Side-chain replacements in a minibinder against a Niveibacterium PEP-CTERM protein

The target is a PEP-CTERM protein-sorting domain-containing protein from Niveibacterium.

Target sequence: MIRTLTLAGLIALLPATSFAAPITSADGWQTFYFGDTGSSWLDAPAFDDTALPSHFELTLDHAALLQVTDGGFAGDRFDVQVNGKHLGFTSTVAAGTDDLGLDFDAAYASTTHSHGSWLLAAGSYTITGTAADSAFGAGIGALRVAEVPEPSSLAMLLGGLGLLGATRFARKR

Starting binder, the first baseline: QEKKEKKEKRLLQKEYIKRFIKLMEEDLKEKGVPFNLAEILSDDDDDDDDDVDIDNMSYDELLKLAKKLWKFYKQQ

Folding the sequences together gives this model.
């Protein structure tokens, strides 16, 4: 029986690093903090006057999912940026006292907590974000890299046909 | 001008801060790290009574405790 409290619990409150440390799917959920609506993600709680803007480096040798979730109390929402450009918002949810703490797996799977998922091609990325909504004026969220299931034969076939079609359509007629 | 919006915001932040303190306590206990909130809140060897009641603390008191506990927690 594996409790899994070891790595996940340690990482959940203390981000491993906010300074350009590349993360992979093996690293699991990486925490960030935030303050009021509009604030940048931080590497420490907003009340810590040494907190710095948080950013996460990804180096992907294949396509993977970037997943982001709110934790703690429900109602927060994030504006996620990749390489300084808006990628998308996590889902809109009602504010409330549903509290999932640091159980980011449960939060990501829930309908009560804001989350999102985006496919990224192979490449190098810097991920940042802001609190688009901060229902309590402070909070904790997390992001991770998730593996895409192995392509099926159909997905690989469609991918091949899509590349051929995209080159014809991309030439713009 | 409404100070009521600021008061309501502090009330919500107070609940968040109390919860964050409890999360740090739970993690420290799970890791077997000894700590005493009264000692952490007091910088010196003042009264180290373990009777710290976060549910009866003001926002400013909770914020002070959270900052000091966070500093302690980061070093663990």
């Amino acid at each position: 029986m594996i409790r899994t409290l070891t790595l996940a619990g340690l990482i959940a409150l203390l981000p491993a690093t906010s300074f350009a440390a590349p993360i992979t799917s093996a690293d699991g959920w990486q925490t960030f903090y935030f303050g009021d609506t509009g604030s940048s993600w931080l590497d420490a709680p907003a009340f810590d006057d040494t907190a710095l803007p948080s950013h996460f480096e990804l180096t992907l040798d294949h396509a993977a999912l970037l997943q982001v979730t709110d934790g703690g109390f429900a109602g927060d929402r994030f504006d996620v940026q990749v390489n300084g450009k808006h990628l998308g918002f996590t889902s809109t949810v009602a504010a409330g006292t549903d509290d999932l703490g640091l159980d980011f797996d449960a939060a990501y799977a829930s309908t009560t907590h804001s989350h999102g998922s985006w496919l990224l091609a192979a490449g190098s990325y810097t991920i940042t974000g802001t609190a688009a909504d901060s229902a309590f004026g402070a909070g904790i969220g997390a992001l991770r890299v998730a593996e895409v299931p192995e392509p099926s034969s159909l997905a690989m076939l469609l991918g091949g046909l899509g590349l051929l079609g995209a080159t014809r359509f991309a030439r713009k007629r | 001008q409404e100070k009521k919006e600021k008061k309501e915001k502090r009330l919500l932040q107070k609940e968040y801060i109390k919860r964050f303190i409890k999360l740090m306590e739970e993690d420290l206990k799970e890791k077997g790290v000894p700590f005493n909130l009264a000692e952490i809140l007091s910088d010196d060897d003042d009264d180290d009574d373990d009777d710290v009641d976060i549910d009866n603390m003001s926002y400013d008191e909770l914020l002070k405790l959270a900052k000091k506990l966070w500093k302690f927690y980061k070093q663990q």

All structures and effects on binding described here are computed predictions, not measurements.

With Glu30 to Val and Lys74 to Phe, the binder is predicted to hold the target far less firmly. Its Glu30 only grazes target Leu5, whereas its Lys74 forms a salt bridge with target Asp48. Phenylalanine cannot pair with that charge, which may contribute, but the variant has no reliable modelled placement and the two effects cannot be separated.

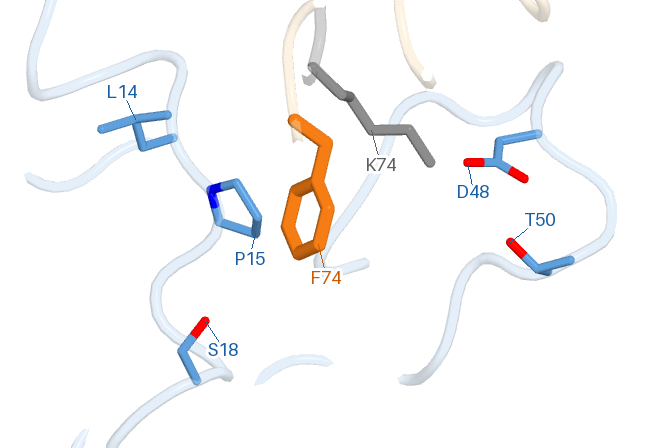
Lys74 to Phe near target Leu14, Asp48 and Thr50, with the old side chain gray, the new one orange and target residues blue. Only one of the repeated predictions is pictured each time, with dashes for its possible hydrogen bonds; some don't hold up in repeat predictions, and the text doesn't count them.

Carrying Arg19 to Ser and Lys67 to Leu, the binder is expected to bind about as readily as before. Serine trades the arginine's salt bridge with target Asp99 for a hydrogen bond and still touches target Phe73. Leucine, like the lysine, rests on target Phe47. Neither positive charge appears essential, although new contacts from binder Gln13 and Tyr16 may compensate. The baseline stays.

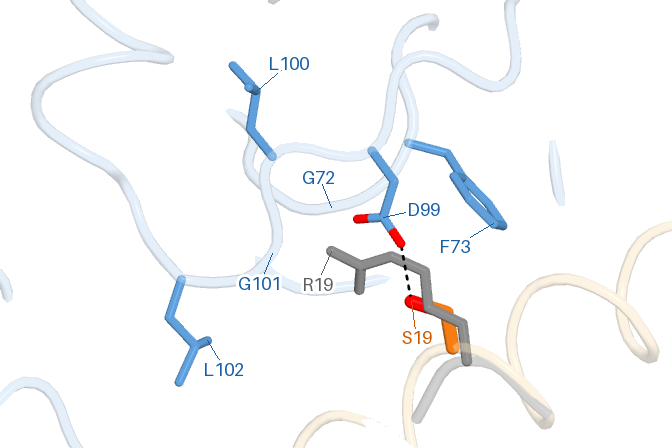
Arg19 to Ser near target Phe73 and Asp99.

The binder bearing Lys9 to Ile and Ala66 to Gly is predicted to engage the target far less tightly than the baseline. The first replacement removes a salt bridge with target Asp36. The second removes a methyl group lying against target Phe47 and puts a flexible residue in the binder's third helix. Either could be costly, and no dependable complex emerges to distinguish them.

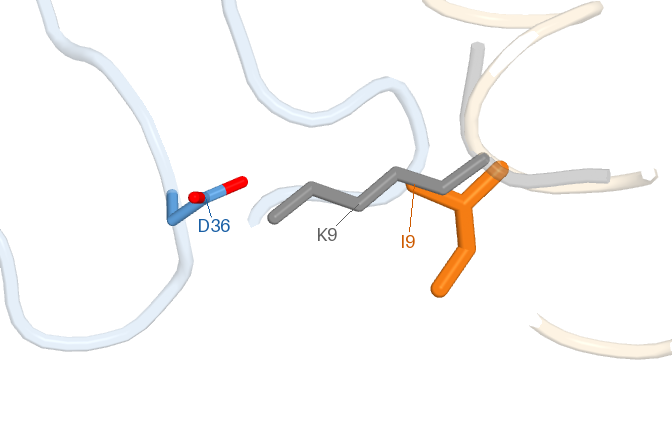
Lys9 to Ile near target Asp36, with the variant overlaid on the earlier design's pose.

For the variant with Leu12 to Val and Leu63 to Tyr, expected binding is much weaker than the baseline's. Binder Leu12 lies against target Phe136, and binder Leu63 against target Phe47. Valine may be too short for the first site or tyrosine too bulky for the second, though the variant's position is too uncertain to tell.

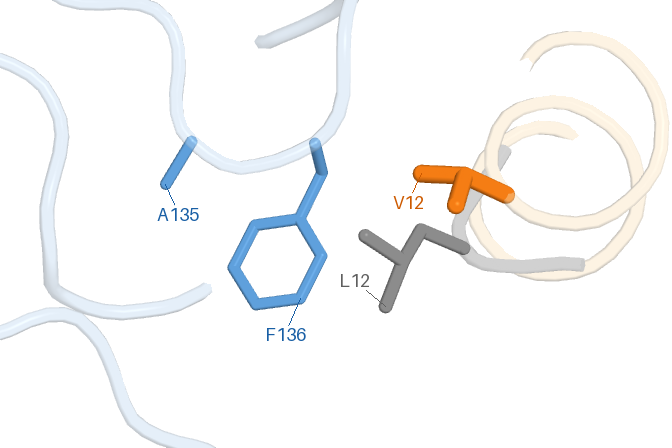
Leu12 to Val near target Ala135 and Phe136.

The prediction for Lys31 to Leu with Lys67 to Val is a large loss of affinity. Binder Lys31 has no lasting target contact, while binder Lys67 leans on target Phe47. Valine is shorter and less suited to a helix than the leucine tolerated earlier at 67. That is a possible cause, but the replacements come together and yield no trustworthy complex.

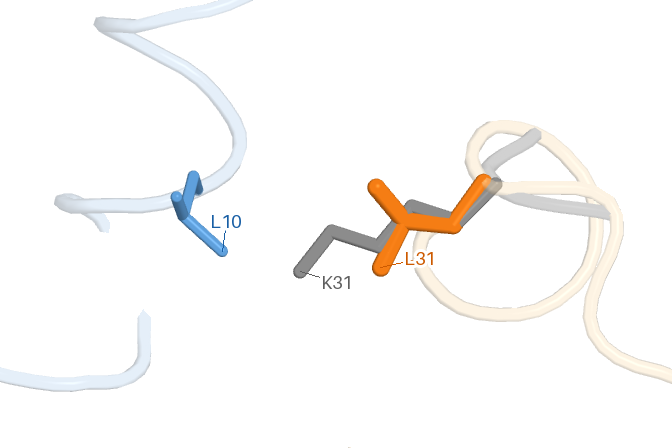
Lys31 to Leu near target Leu10, with the variant superimposed on the earlier design's pose.

Once Glu15 to Leu is made, the baseline is outperformed in predicted binding. The glutamate, in the binder's first helix, only brushes target Phe73, and the leucine lightly touches both that ring and target Thr97. So small a change in contact does not explain the gain, though a nonpolar side chain plausibly suits an aromatic neighbor better than a charged one. This variant becomes the baseline.

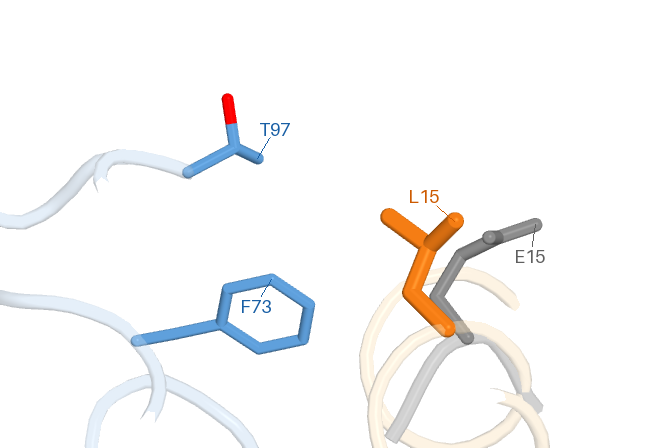
Glu15 to Leu near target Phe73 and Thr97.

With Tyr73 to Arg, the binder is modelled as holding the target less firmly. The tyrosine covers target Leu13 and Leu14, whereas arginine finds no stable partner. Binder Phe20 and Met24 also lose target Leu13, and binder Trp70 loses target Leu14. The ring therefore seems to support a hydrophobic cluster that a charged side chain cannot maintain. Tyrosine is retained.

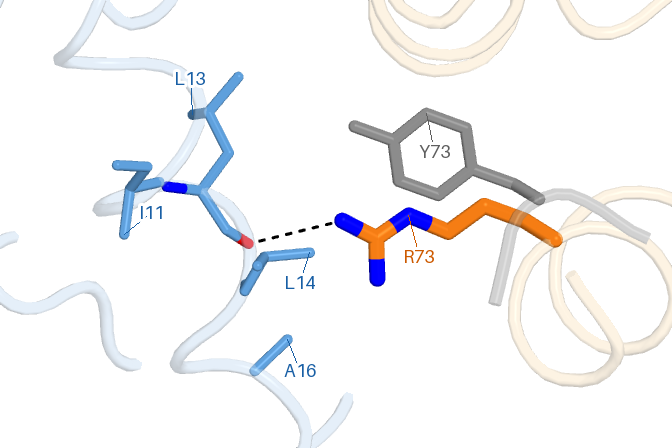
Tyr73 to Arg near target Leu13 and Leu14.

Given Phe20 to Tyr and Asp27 to Lys, the binder is expected to bind far less readily, and it adopts no credible position on the target. Binder Phe20 normally sits among target Leu13, Tyr33, Pro45, Phe47 and Ile140, a largely nonpolar site where a hydroxyl may be awkward. Binder Asp27 has no persistent contact at this stage, but its charge reversal could also matter.

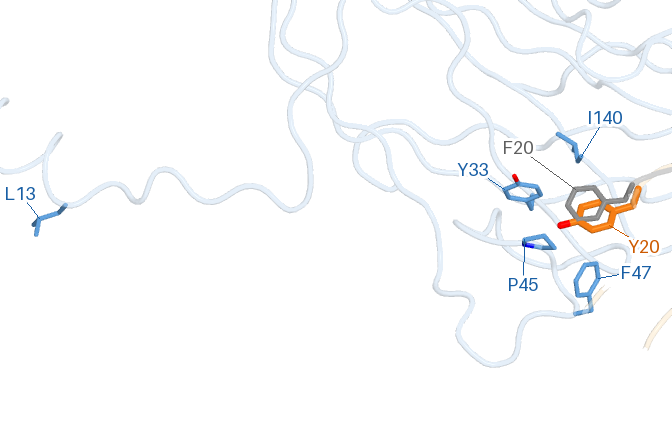
Phe20 to Tyr among target Leu13, Tyr33, Pro45, Phe47 and Ile140.

The binder bearing Arg19 to Tyr and Lys67 to Phe is computed to engage the target much less tightly than the baseline. Its Tyr19 meets target Gly72 and Phe73 and replaces the salt bridge to target Asp99 with a hydrogen bond. Its Phe67 contacts target Asp48 instead of Phe47. The binder shifts, gaining contacts with target Gly101 and Leu102 while losing some with Leu13 and Leu14. One or both rings may be too large for the original arrangement.

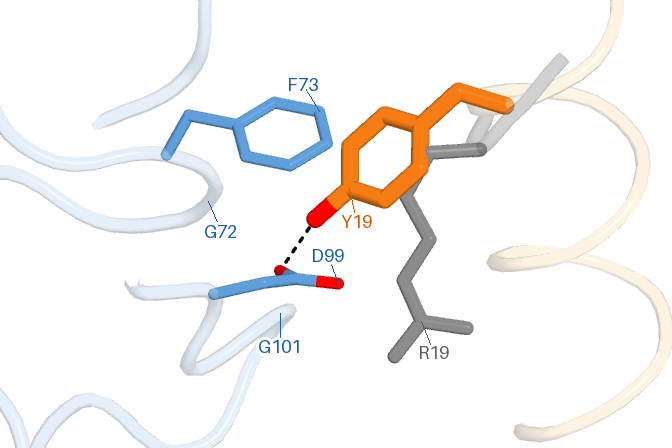
Arg19 to Tyr near target Gly72, Phe73, Asp99 and Gly101.

For the variant with Tyr16 to Leu and Arg19 to Ile, binding is expected to be far weaker than the baseline's. It gives up the ring lying over target Ala138 and Gly139 and the salt bridge to target Asp99, and cannot be placed with confidence. Since an earlier variant tolerates losing that bridge, the missing ring or isoleucine's branched shape is the likelier cause.

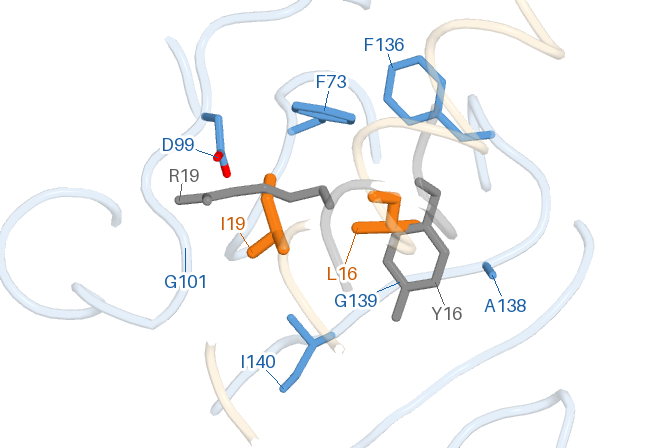
Tyr16 to Leu and Arg19 to Ile near target Phe73, Asp99, Ala138 and Gly139.

The predicted effect of Lys67 to Tyr alone is a loss of affinity. Tyrosine keeps the contact with target Phe47 and extends to target Asp48, while binder Ile17 also reaches Phe47. The added contacts do not account for the decline. Together with the phenylalanine variant, it suggests that position 67 accommodates rings poorly, and lysine stays.

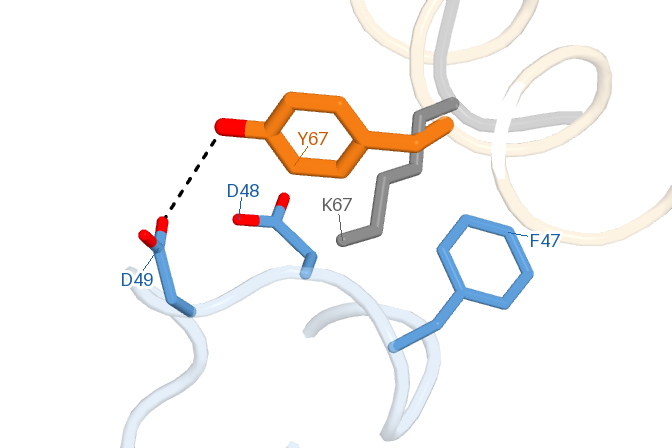
Lys67 to Tyr near target Phe47, Asp48 and Asp49.

When Arg19 to Met and Lys22 to Arg are introduced, the baseline is surpassed in predicted binding. Methionine gives up the salt bridge with target Asp99 and settles against target Gly72, Phe73 and Ile140. Neither residue at binder position 22 makes steady target contact. A flexible, unbranched nonpolar chain may fit where tyrosine and isoleucine do not, although no variant isolates its effect. Both replacements enter the baseline.

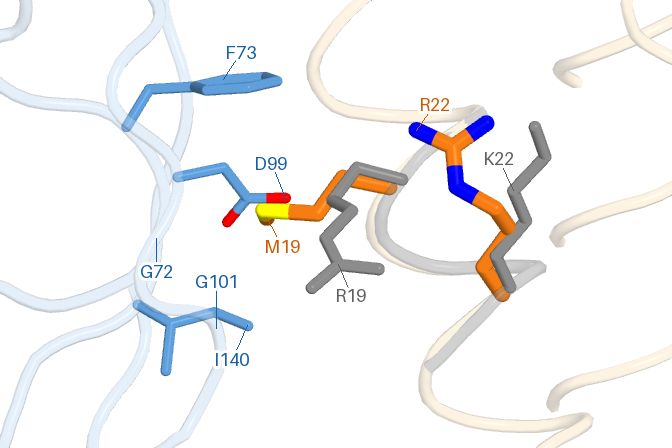
Arg19 to Met and Lys22 to Arg, shown with target Gly72, Phe73, Asp99 and Ile140.

With Phe20 to Tyr and Tyr73 to Phe, the binder is predicted to hold the target less firmly. Its Phe73 preserves the contacts with target Leu13 and Leu14. Its Tyr20 gains a hydrogen bond to the backbone of target Gly139 but loses target Leu13 and Ile140, and its Tyr16 forms new backbone hydrogen bonds nearby. These bonds apparently do not repay the lost packing, although the replacement at 73 may share responsibility. Neither is kept.

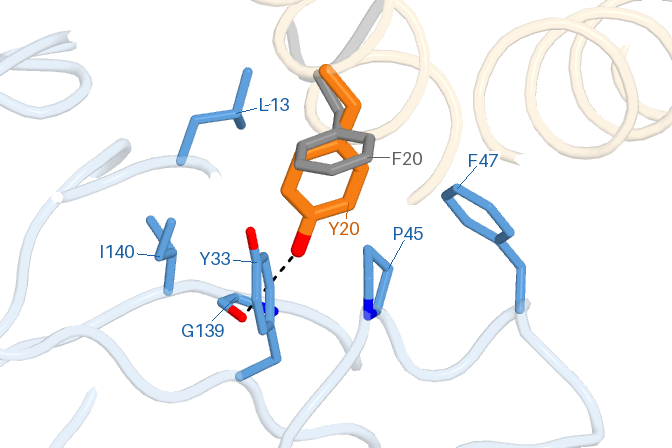
Phe20 to Tyr near target Leu13, Phe47, Gly139 and Ile140.

Carrying Gln13 to Phe and Tyr16 to Phe, the binder is expected to bind more readily. The glutamine only skims the target, whereas binder Phe13 lies on target Gly137 and Ala138 and forms a backbone-to-backbone hydrogen bond with target Phe136. Binder Phe16 keeps target Ala138 and Gly139 and exchanges Ile140 for Phe47. Such small target residues probably let flat rings approach the backbone closely. The gain belongs to the pair, and both join the baseline.

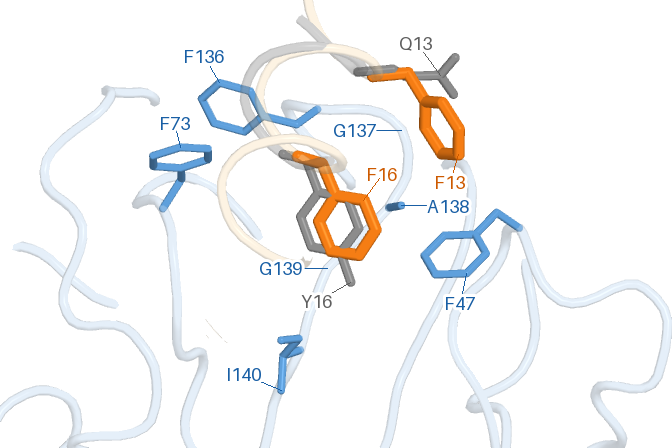
Gln13 to Phe and Tyr16 to Phe near target Phe47, Phe136, Gly137, Ala138 and Gly139.

The binder bearing Lys74 to Arg is predicted to engage the target about as tightly as the baseline. Arginine preserves the salt bridge with target Asp48, suggesting that either positive side chain serves. Some packing on target Leu13 and Leu14 disappears without evident cost. Lysine is retained.

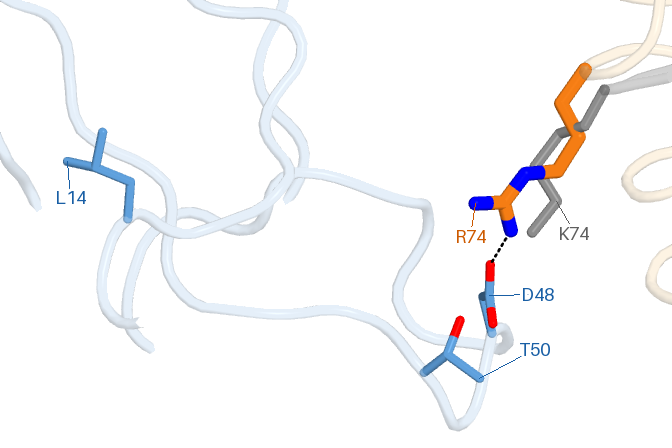
Lys74 to Arg near target Leu14, Asp48 and Thr50.

The best design combines Gln13 to Phe, Glu15 to Leu, Tyr16 to Phe, Arg19 to Met and Lys22 to Arg. Its interface is confidently modelled, and its predicted binding far exceeds that of the starting binder.

Final sequence: QEKKEKKEKRLLFKLFIKMFIRLMEEDLKEKGVPFNLAEILSDDDDDDDDDVDIDNMSYDELLKLAKKLWKFYKQQ

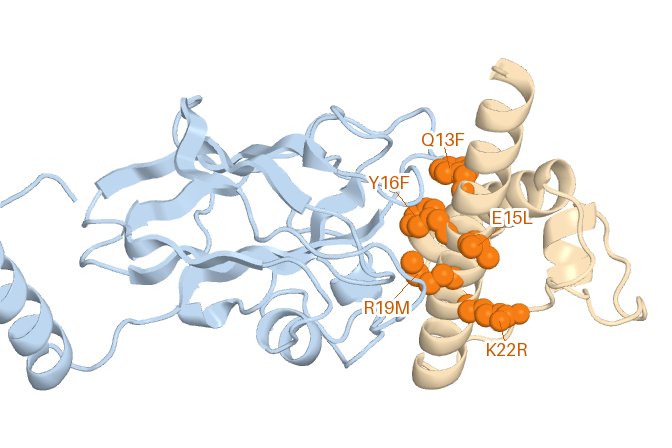
The final complex, with the target pale blue, the binder pale orange and side chains that differ from the start as orange spheres.

The predictions favor a largely nonpolar face on the binder's first helix. Phenylalanines at 13 and 16 cover the target's Gly137 to Gly139 stretch, Leu12, Leu15 and Met19 meet target Phe136 or Phe73, and Phe20 fills the site bounded by target Leu13, Tyr33, Pro45, Phe47 and Ile140. In the third helix, binder Leu63, Ala66, Lys67 and the untested Trp70 surround target Phe47, while a ring at 73 covers target Leu13 and Leu14. Positive side chains at binder positions 9 and 74 complement target Asp36 and Asp48, whereas the salt bridge to target Asp99 appears dispensable.

The clearest replacements to avoid are arginine at binder position 73 and tyrosine at 67. Evidence from paired replacements also cautions against tyrosine at 20, leucine at 16, tyrosine or isoleucine at 19, valine or phenylalanine at 67, reshaping 12, 63 or 66, and removing the charges at 9 and 74.